Fitting an antibody to a TNase-like protein

How do you grip a surface where charged lysines sit right beside greasy side chains? Burying a charge without a partner is costly, yet hydrophobic groups gain from being covered. This site on a TNase-like domain-containing protein from the Bacteria candidate phyla poses both problems at once.

Target sequence: MSPFIVSAVSEVDAFRVMYGWKMGSRSGAFIRLANYHGPRKGNPGYEKAVKMLTALVLGKRIHVGKVVKVKGKDLVAEIFVNGRNLNEYLN

Starting antibody Fv: VH: QVQLLESGGKLVKPGGSLRLSCAASGFTFDDYAMIWIRQAPGKGLEWISYINYSGSVTIYADSLMGRFTISRDNAKNSLYLQMNSLRTEDTAVYYCARSPGGGDGLITAEDLNIHWGQGTLVTVSS VL: DIVMTQSPLSLPVTPGEPASISCRSSQSLLYNNGFNLLEWYLQKPGQSPQLLIYLASNRASGVPDRFSGSGSGTDFTLKISRVEAEDAGVYYCMQDRTYTDTFGGGTKVEIK

The two are predicted to dock like this:
């Protein structure tokens, strides 16, 4: 898929992309990181993960790799920043 | 728009107890973790306690030795610090603060700022 | 706890000149993903502290470009390229490597 520019972060693992995404007849505004295993809201380390994620992606280009599924309005996929899988930073 | 108002600071004798309150407004309180930080007169900042959004996780600085308890009441948009066995070295301005990030809404660069209250003075003296 | 040591304790600066503040930690703040978990705060006279820098080198929202953070591991530096009158106050580093965050002792910047 074409690179996307992240305009906002929702939770630690979901990113709003500036012009949305489309895949066939499906579309949405958010891309969600597949296989995220880092801290979730309410657990120690969550706020730290938000800082790290924001530094990596906000206002930056991301590349979508393998699409796992569409869940509601979210595209669940592998995500790459600067050629590295984003999970290498968050897990 | 975010407002945090601490109250309850006063003069207490060593060995006494005191409960501080922090009233929150201008944001969805139960979406955010909260922190207490203190500053002794003429001294630097000291982080003292953290509580997660639901109140199920609390963390304390080792220096408190179990004398303080952080709690929250999300129905009242309020954060509390119960202080027991007070000592003269606990004399400080106590700040409540909202941790960066963590809401259910969208996170932007502005959401990485810590939002601090104005502080409330606790004086522990004979 | 991780001990944070700042220097100098006091820094008088002429407006328009650069300033540099050092922070050293008793343990490495480098996380296994390459981030240094170090923040810089400014407490202006009569105000609550405000975040300047997070993750050692990232400016917080609204922080002027004259502020920059650098360093890795145990040694960190905050630089102000051209000090302005509103930069007066006490600067603190803080480690975010552990759950029990700790602050440095502070550096008081005074404008001559």
């Amino acid at each position: 898929m074409s690179p996307f520019i992240v305009s906002a972060v929702s939770e630690v693992d979901a990113f709003r992309v500036m012009y949305g995404w489309k895949m066939g007849s499906r579309s949405g505004a958010f891309i969600r990181l597949a296989n995220y295993h880092g801290p979730r809201k309410g657990n120690p380390g969550y706020e730290k993960a938000v800082k790290m994620l924001t530094a990596l992606v906000l206002g930056k280009r991301i590349h979508v790799g393998k699409v796992v599924k569409v869940k509601g309005k979210d595209l669940v996929a592998e995500i790459f920043v600067n050629g590295r899988n984003l999970n290498e930073y968050l897990n | 728009q975010v407002q945090l108002l601490e109250s309850g600071g006063k003069l207490v004798k060593p060995g006494g107890s005191l409960r501080l309150s922090c009233a929150a407004s201008g944001f969805t309180f139960d979406d955010y973790a909260m922190i207490w930080i203190r500053q002794a007169p003429g001294k630097g900042l000291e982080w003292i306690s953290y509580i997660n959004y639901s109140g199920s996780v609390t963390i304390y600085a080792d220096s408190l030795m179990g004398r303080f308890t952080i709690s929250r009441d999300n129905a009242k948009n309020s954060l509390y610090l119960q202080m027991n066995s007070l000592r003269t070295e606990d004399t400080a301005v106590y700040y409540c603060a909202r941790s960066p990030g963590g809401g259910d809404g969208l996170i932007t660069a502005e959401d990485l700022n810590i939002h601090w209250g104005q502080g409330t003075l606790v004086t522990v003296s004979s | 706890d991780i001990v944070m040591t700042q220097s100098p304790l006091s820094l008088p600066v002429t407006p328009g000149e650069p300033a540099s503040i050092s922070c050293r930690s008793s343990q490495s703040l480098l996380y296994n993903n390459g981030f240094n978990l170090l923040e810089w705060y400014l407490q202006k006279p009569g105000q609550s502290p405000q975040l300047l820098i997070y993750l050692a080198s990232n400016r917080a929202s609204g922080v002027p470009d004259r502020f920059s953070g650098s360093g890795s591991g145990t040694d960190f530096t905050l630089k102000i390229s051209r000090v302005e009158a509103e930069d007066a106050g006490v600067y603190y580093c803080m480690q975010d490597r552990t759950y029990t965050d700790t602050f440095g002792g502070g550096t008081k910047v005074e404008i001559k």

Every structure and outcome here is a computer model's prediction, and none comes from a lab measurement. H: and L: mark the antibody's heavy and light chains, target residues have no prefix, and numbering runs sequentially along each chain. Each candidate is built on and compared with the best design so far, the incumbent.

L:L55, in CDR-L2, rests against the target's helical M52. Does L:L55->A make the binder less effective?

Result: Yes, it is predicted to be far less effective, and the model finds no reliable pose. Alanine is probably too short to cover the methionine.

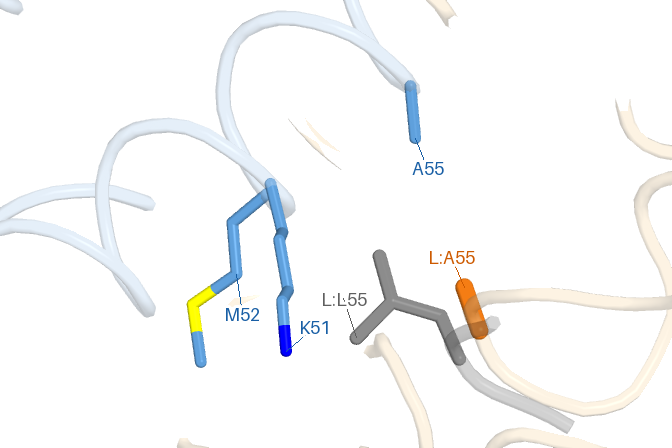
L:L55->A, overlaid on the earlier pose near K51, M52 and A55, with the old side chain gray, the new one orange and target residues blue. Each close-up shows one of several predicted models, with close polar atoms joined by dashes; the text follows the consensus of the predictions, so the two can differ.

H:I107, in CDR-H3, makes a backbone-to-backbone hydrogen bond with V9 and leans on V9 and V50. Would dropping H:I107->F from the panel mean missing a better binder?

Result: No, predicted binding is about the same, so the incumbent stays. Phenylalanine keeps those contacts and adds S10, while L:D96 gains a salt bridge to K48. The spot seems to accept either hydrophobic shape.

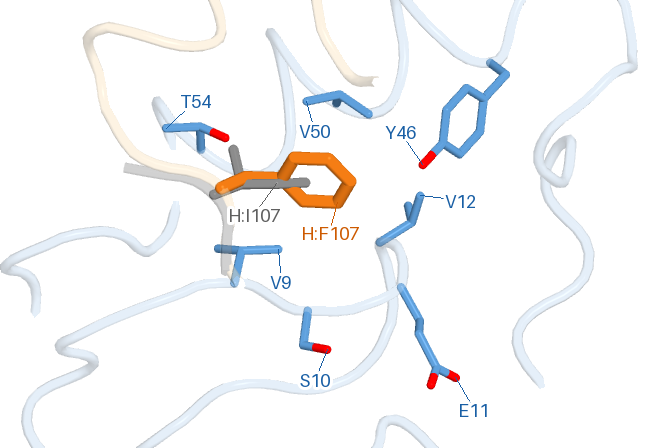
H:I107->F beside V9, S10 and V50.

H:L106 lies across A8, S10, R16 and F30 on the target's strands, while L:R97, in CDR-L3, only grazes K48. Can you tell me whether H:L106->Y with L:R97->K compromises binding?

Result: Yes, predicted binding is compromised, and no pose is convincing. Tyrosine may be too bulky for the leucine's place, but this candidate cannot separate the two swaps.

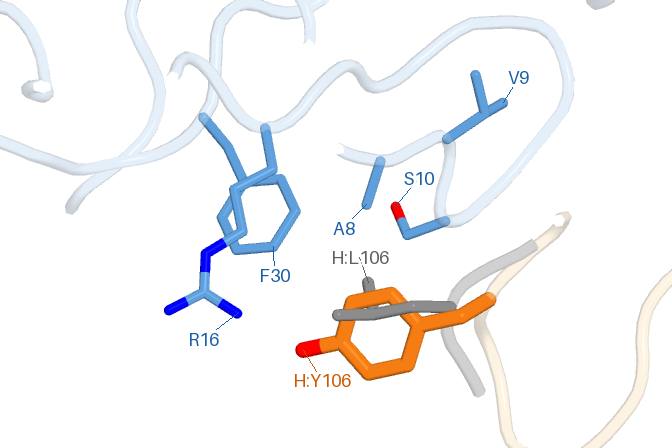
H:L106->Y among A8, S10, R16 and F30.

H:N52, in CDR-H2, hydrogen-bonds to the backbone of G42. L:D96 bonds to K48 through its backbone and forms a salt bridge with K51. Do H:N52->R and L:D96->S together weaken the binder?

Result: Yes, the predicted loss is large, and the pose becomes uncertain. Removing an acid and adding a base plausibly suits a lysine-rich surface poorly, though either swap could be responsible.

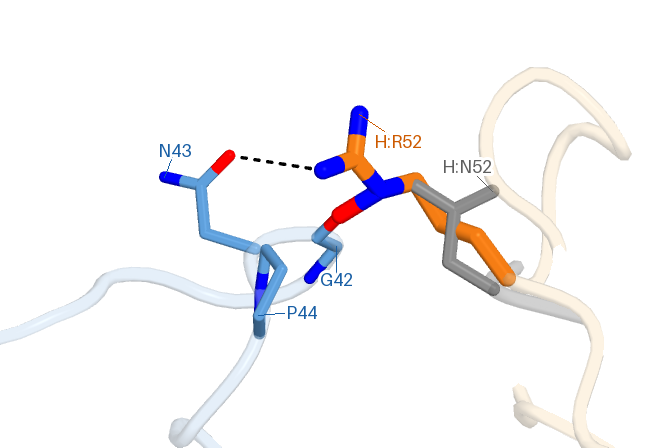
H:N52->R beside G42, N43 and P44.

L:L37, in CDR-L1, nestles against K48 and M52. I'm tempted to skip L:L37->Y; would we miss an improvement?

Result: No, skip it; predicted binding falls sharply, with no dependable pose. The larger ring probably crowds the helix.

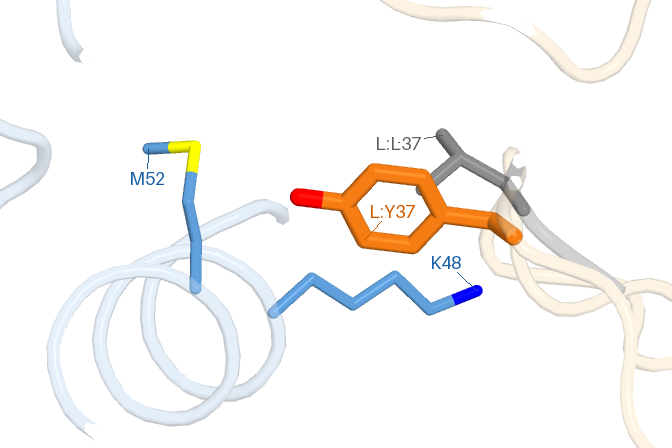
L:L37->Y beside K48 and M52.

L:G34, in CDR-L1, has no lasting target contact, while L:D96 holds K48 and K51. Is binding compromised by L:G34->R with L:D96->E?

Result: It isn't; predicted binding strengthens, and this becomes the incumbent. The arginine settles against Y89, and the glutamate keeps both of aspartate's bonds while also lying along K48. L:F35 reaches Y89 too, and L:N32 takes over from L:N33 in bonding to that residue's backbone. The broader coverage may explain the gain, but neither swap can claim it alone.

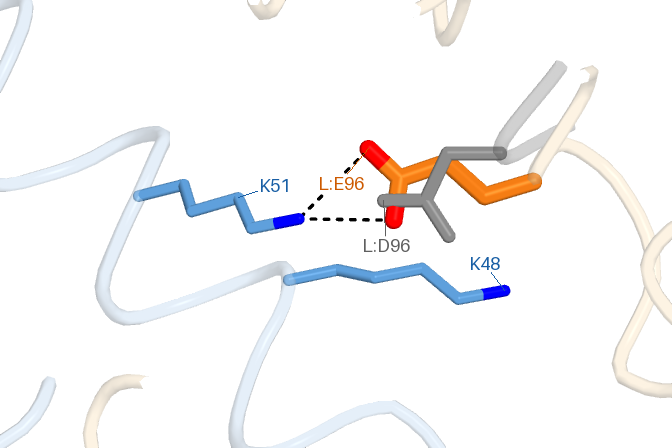
L:D96->E beside K48 and K51.

H:N52 bonds to and touches G42, and its neighbor H:Y53 covers K41 and G42. Do H:N52->Q and H:Y53->N make the binder less effective?

Result: Yes, the model expects weaker binding. Glutamine bonds to N43 instead, and the new asparagine makes a backbone bond with G42 but leaves K41. Despite other new contacts, H:D31 loses its backbone bond to K41 and H:Y50 its packing on E47. The original pair seems to fit this target loop better.

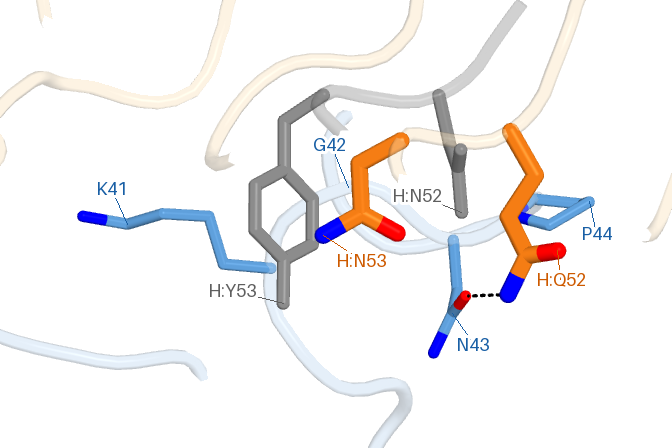
H:N52->Q and H:Y53->N along K41, G42, N43 and P44.

H:L112, in CDR-H3, sits against K51 and T54. If we leave out H:L112->E, do we lose a better binder?

Result: No, predicted binding declines steeply, and no clear pose emerges. A nearby lysine does not guarantee an acid a welcome: this position probably needs nonpolar packing, and shielding a carboxylate from water is expensive.

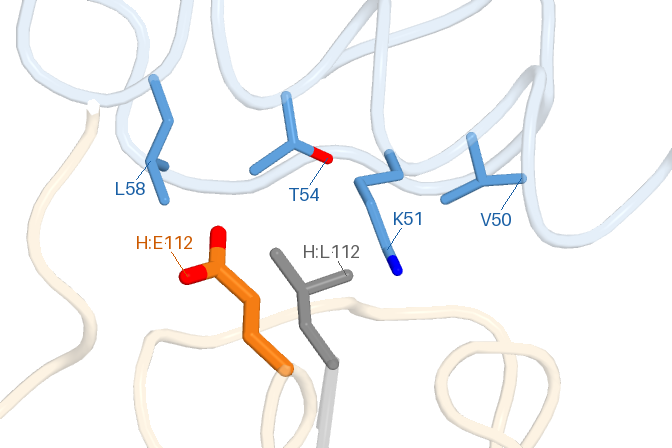
H:L112->E near V50, K51, T54 and L58.

L:E39, in CDR-L1, forms a salt bridge with K51. Would you say L:E39->W compromises binding?

Result: Yes, severely, according to the model, which cannot place the binder with confidence. Tryptophan removes a charge partner from K51 and adds bulk, and both probably hurt.

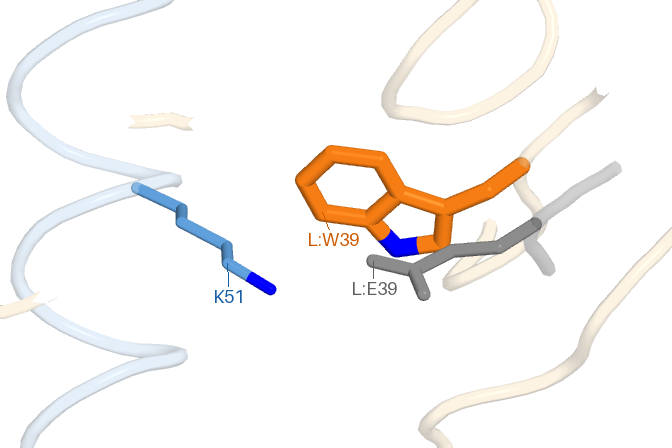
L:E39->W beside K51.

Return to L:R97, which just brushes K48. Does L:R97->K by itself weaken the binder?

Result: Yes, predicted binding is weaker. The lysine's backbone bonds to K48, but L:T98 loses its own such bond. With the charge unchanged, a shift in the loop may be responsible, and this swap may also have contributed to the earlier loss alongside H:L106->Y.

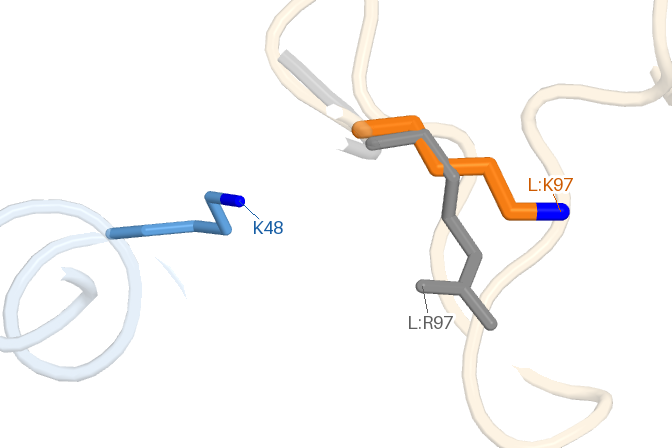
L:R97->K beside K48.

L:Y99, in CDR-L3, stacks against P44. Suppose I drop L:Y99->D; would I miss a better binder?

Result: Yes, keep it; predicted binding is far better, and we have a new incumbent. Aspartate only skims P44 and K48, so direct contacts do not explain the gain. Extra negative charge near the lysines may help, although no new salt bridge appears.

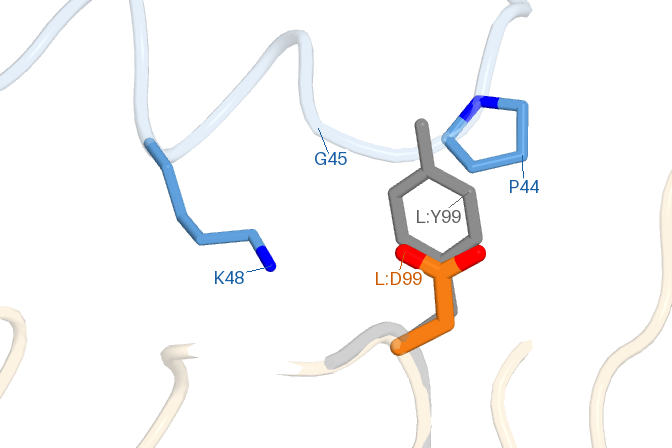
L:Y99->D near P44, G45 and K48.

H:V57, in CDR-H2, also touches P44. Can you tell whether H:V57->I compromises binding?

Result: It doesn't; predicted binding is about level, and we keep the incumbent. Isoleucine still meets P44, while H:L106 picks up R16 and L:L37 picks up M52. The extra carbon apparently adds little.

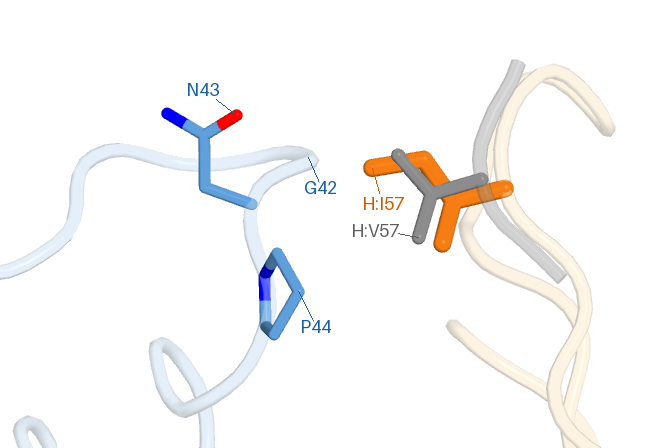
H:V57->I near G42, N43 and P44.

In CDR-L1, L:Y31 lies on M52, while L:N32 touches Y89 and hydrogen-bonds to the backbone of Y89 and N91. Do L:Y31->H and L:N32->Y make the binder less effective?

Result: Yes, binding is predicted to weaken. Histidine stays on M52, and the new tyrosine meets M52, L90 and N91, but the asparagine's hydrogen bonds vanish and H:L106 lets go of S10. Trading those bonds for packing may be the cost, though the histidine could share the blame.

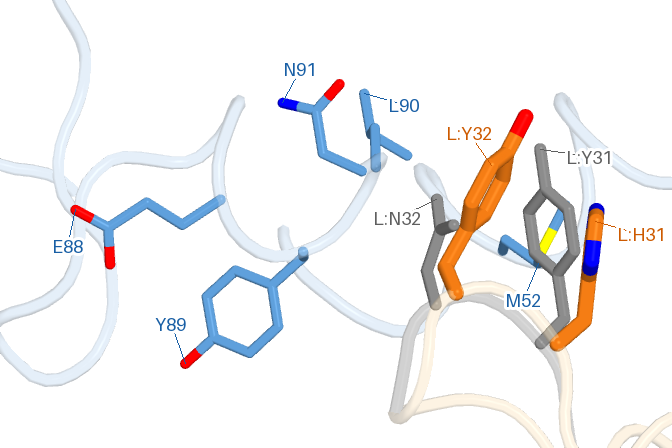
L:Y31->H and L:N32->Y near M52, Y89, L90 and N91.

H:I114, in CDR-H3, makes no consistent contact with the target. Would cutting H:I114->G from the panel cost us a better binder?

Result: Yes, it is predicted to bind better and becomes the incumbent. Glycine makes no steady contact either, and the only addition is L:L37 against M52. That hardly explains the gain; perhaps a freer backbone lets the loop settle.

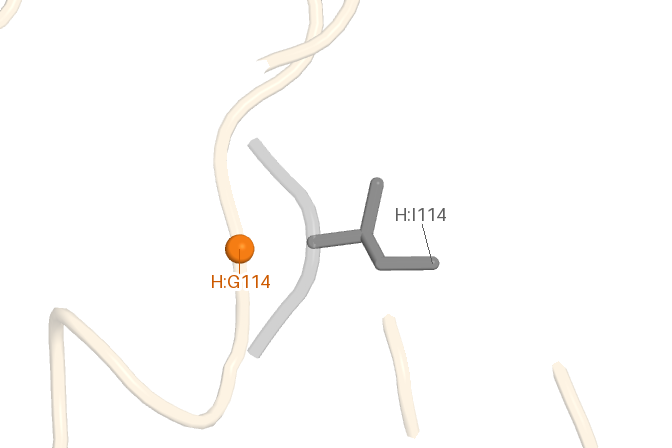
H:I114->G, with no target residue close enough to draw.

H:L112 rests on T54, while H:N113 has no regular target partner. Do you expect H:L112->M with H:N113->G to compromise binding?

Result: Yes, predicted binding declines. Methionine still touches T54, and glycine finds no partner. Contacts appear elsewhere with P44, R16 and L90, while L:Y54 loses K51. These changes give no clear explanation, though two more flexible residues might loosen the loop too much.

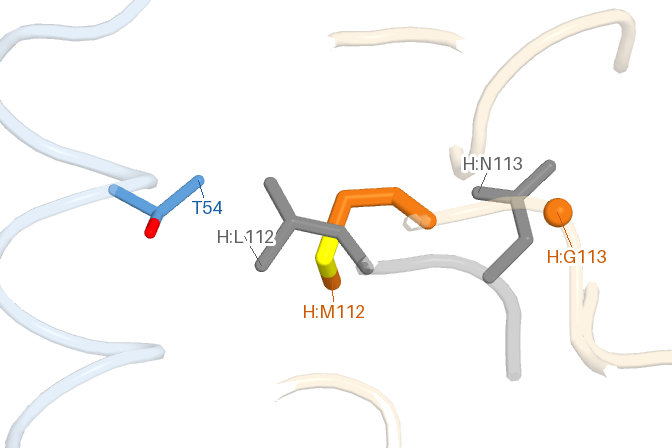
H:L112->M and H:N113->G near T54, with the old binder overlaid on the new pose.

The best design therefore carries L:G34->R, L:D96->E, L:Y99->D and H:I114->G. It is predicted to bind far better than the start, with a confidently modelled interface.

Final sequence: VH: QVQLLESGGKLVKPGGSLRLSCAASGFTFDDYAMIWIRQAPGKGLEWISYINYSGSVTIYADSLMGRFTISRDNAKNSLYLQMNSLRTEDTAVYYCARSPGGGDGLITAEDLNGHWGQGTLVTVSS VL: DIVMTQSPLSLPVTPGEPASISCRSSQSLLYNNRFNLLEWYLQKPGQSPQLLIYLASNRASGVPDRFSGSGSGTDFTLKISRVEAEDAGVYYCMQERTDTDTFGGGTKVEIK

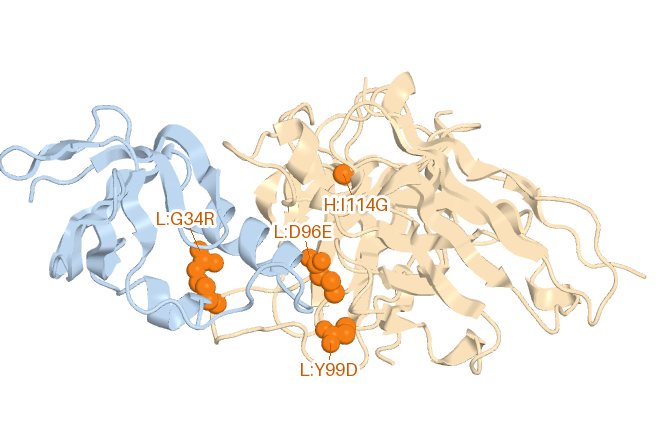
The final complex, with the target pale blue, the binder pale orange and side chains that differ from the start as orange spheres.

So what does this target want? The predictions favor acids facing its helical lysines: L:E39 and L:E96 pair with K51, and L:D99 sits near K48. They favor leucines at L:37, L:55 and H:112 against the helix, with L:Y31 and L:F35 helping to cover M52. On the strands, H:L106 supplies packing, and H:107 takes isoleucine or phenylalanine while its backbone bonds to V9. At the edges, the favored design has H:N52 and H:Y53 on the K41–G42 loop and L:N32 and L:R34 at Y89, though these were varied only in paired swaps. Behind the contacts, the predictions prefer glycine at H:114 and arginine at L:97. They argue against shrinking L:L55, putting large rings at L:37 or L:39, placing an acid at H:112, and assuming that more contacts must mean a better binder.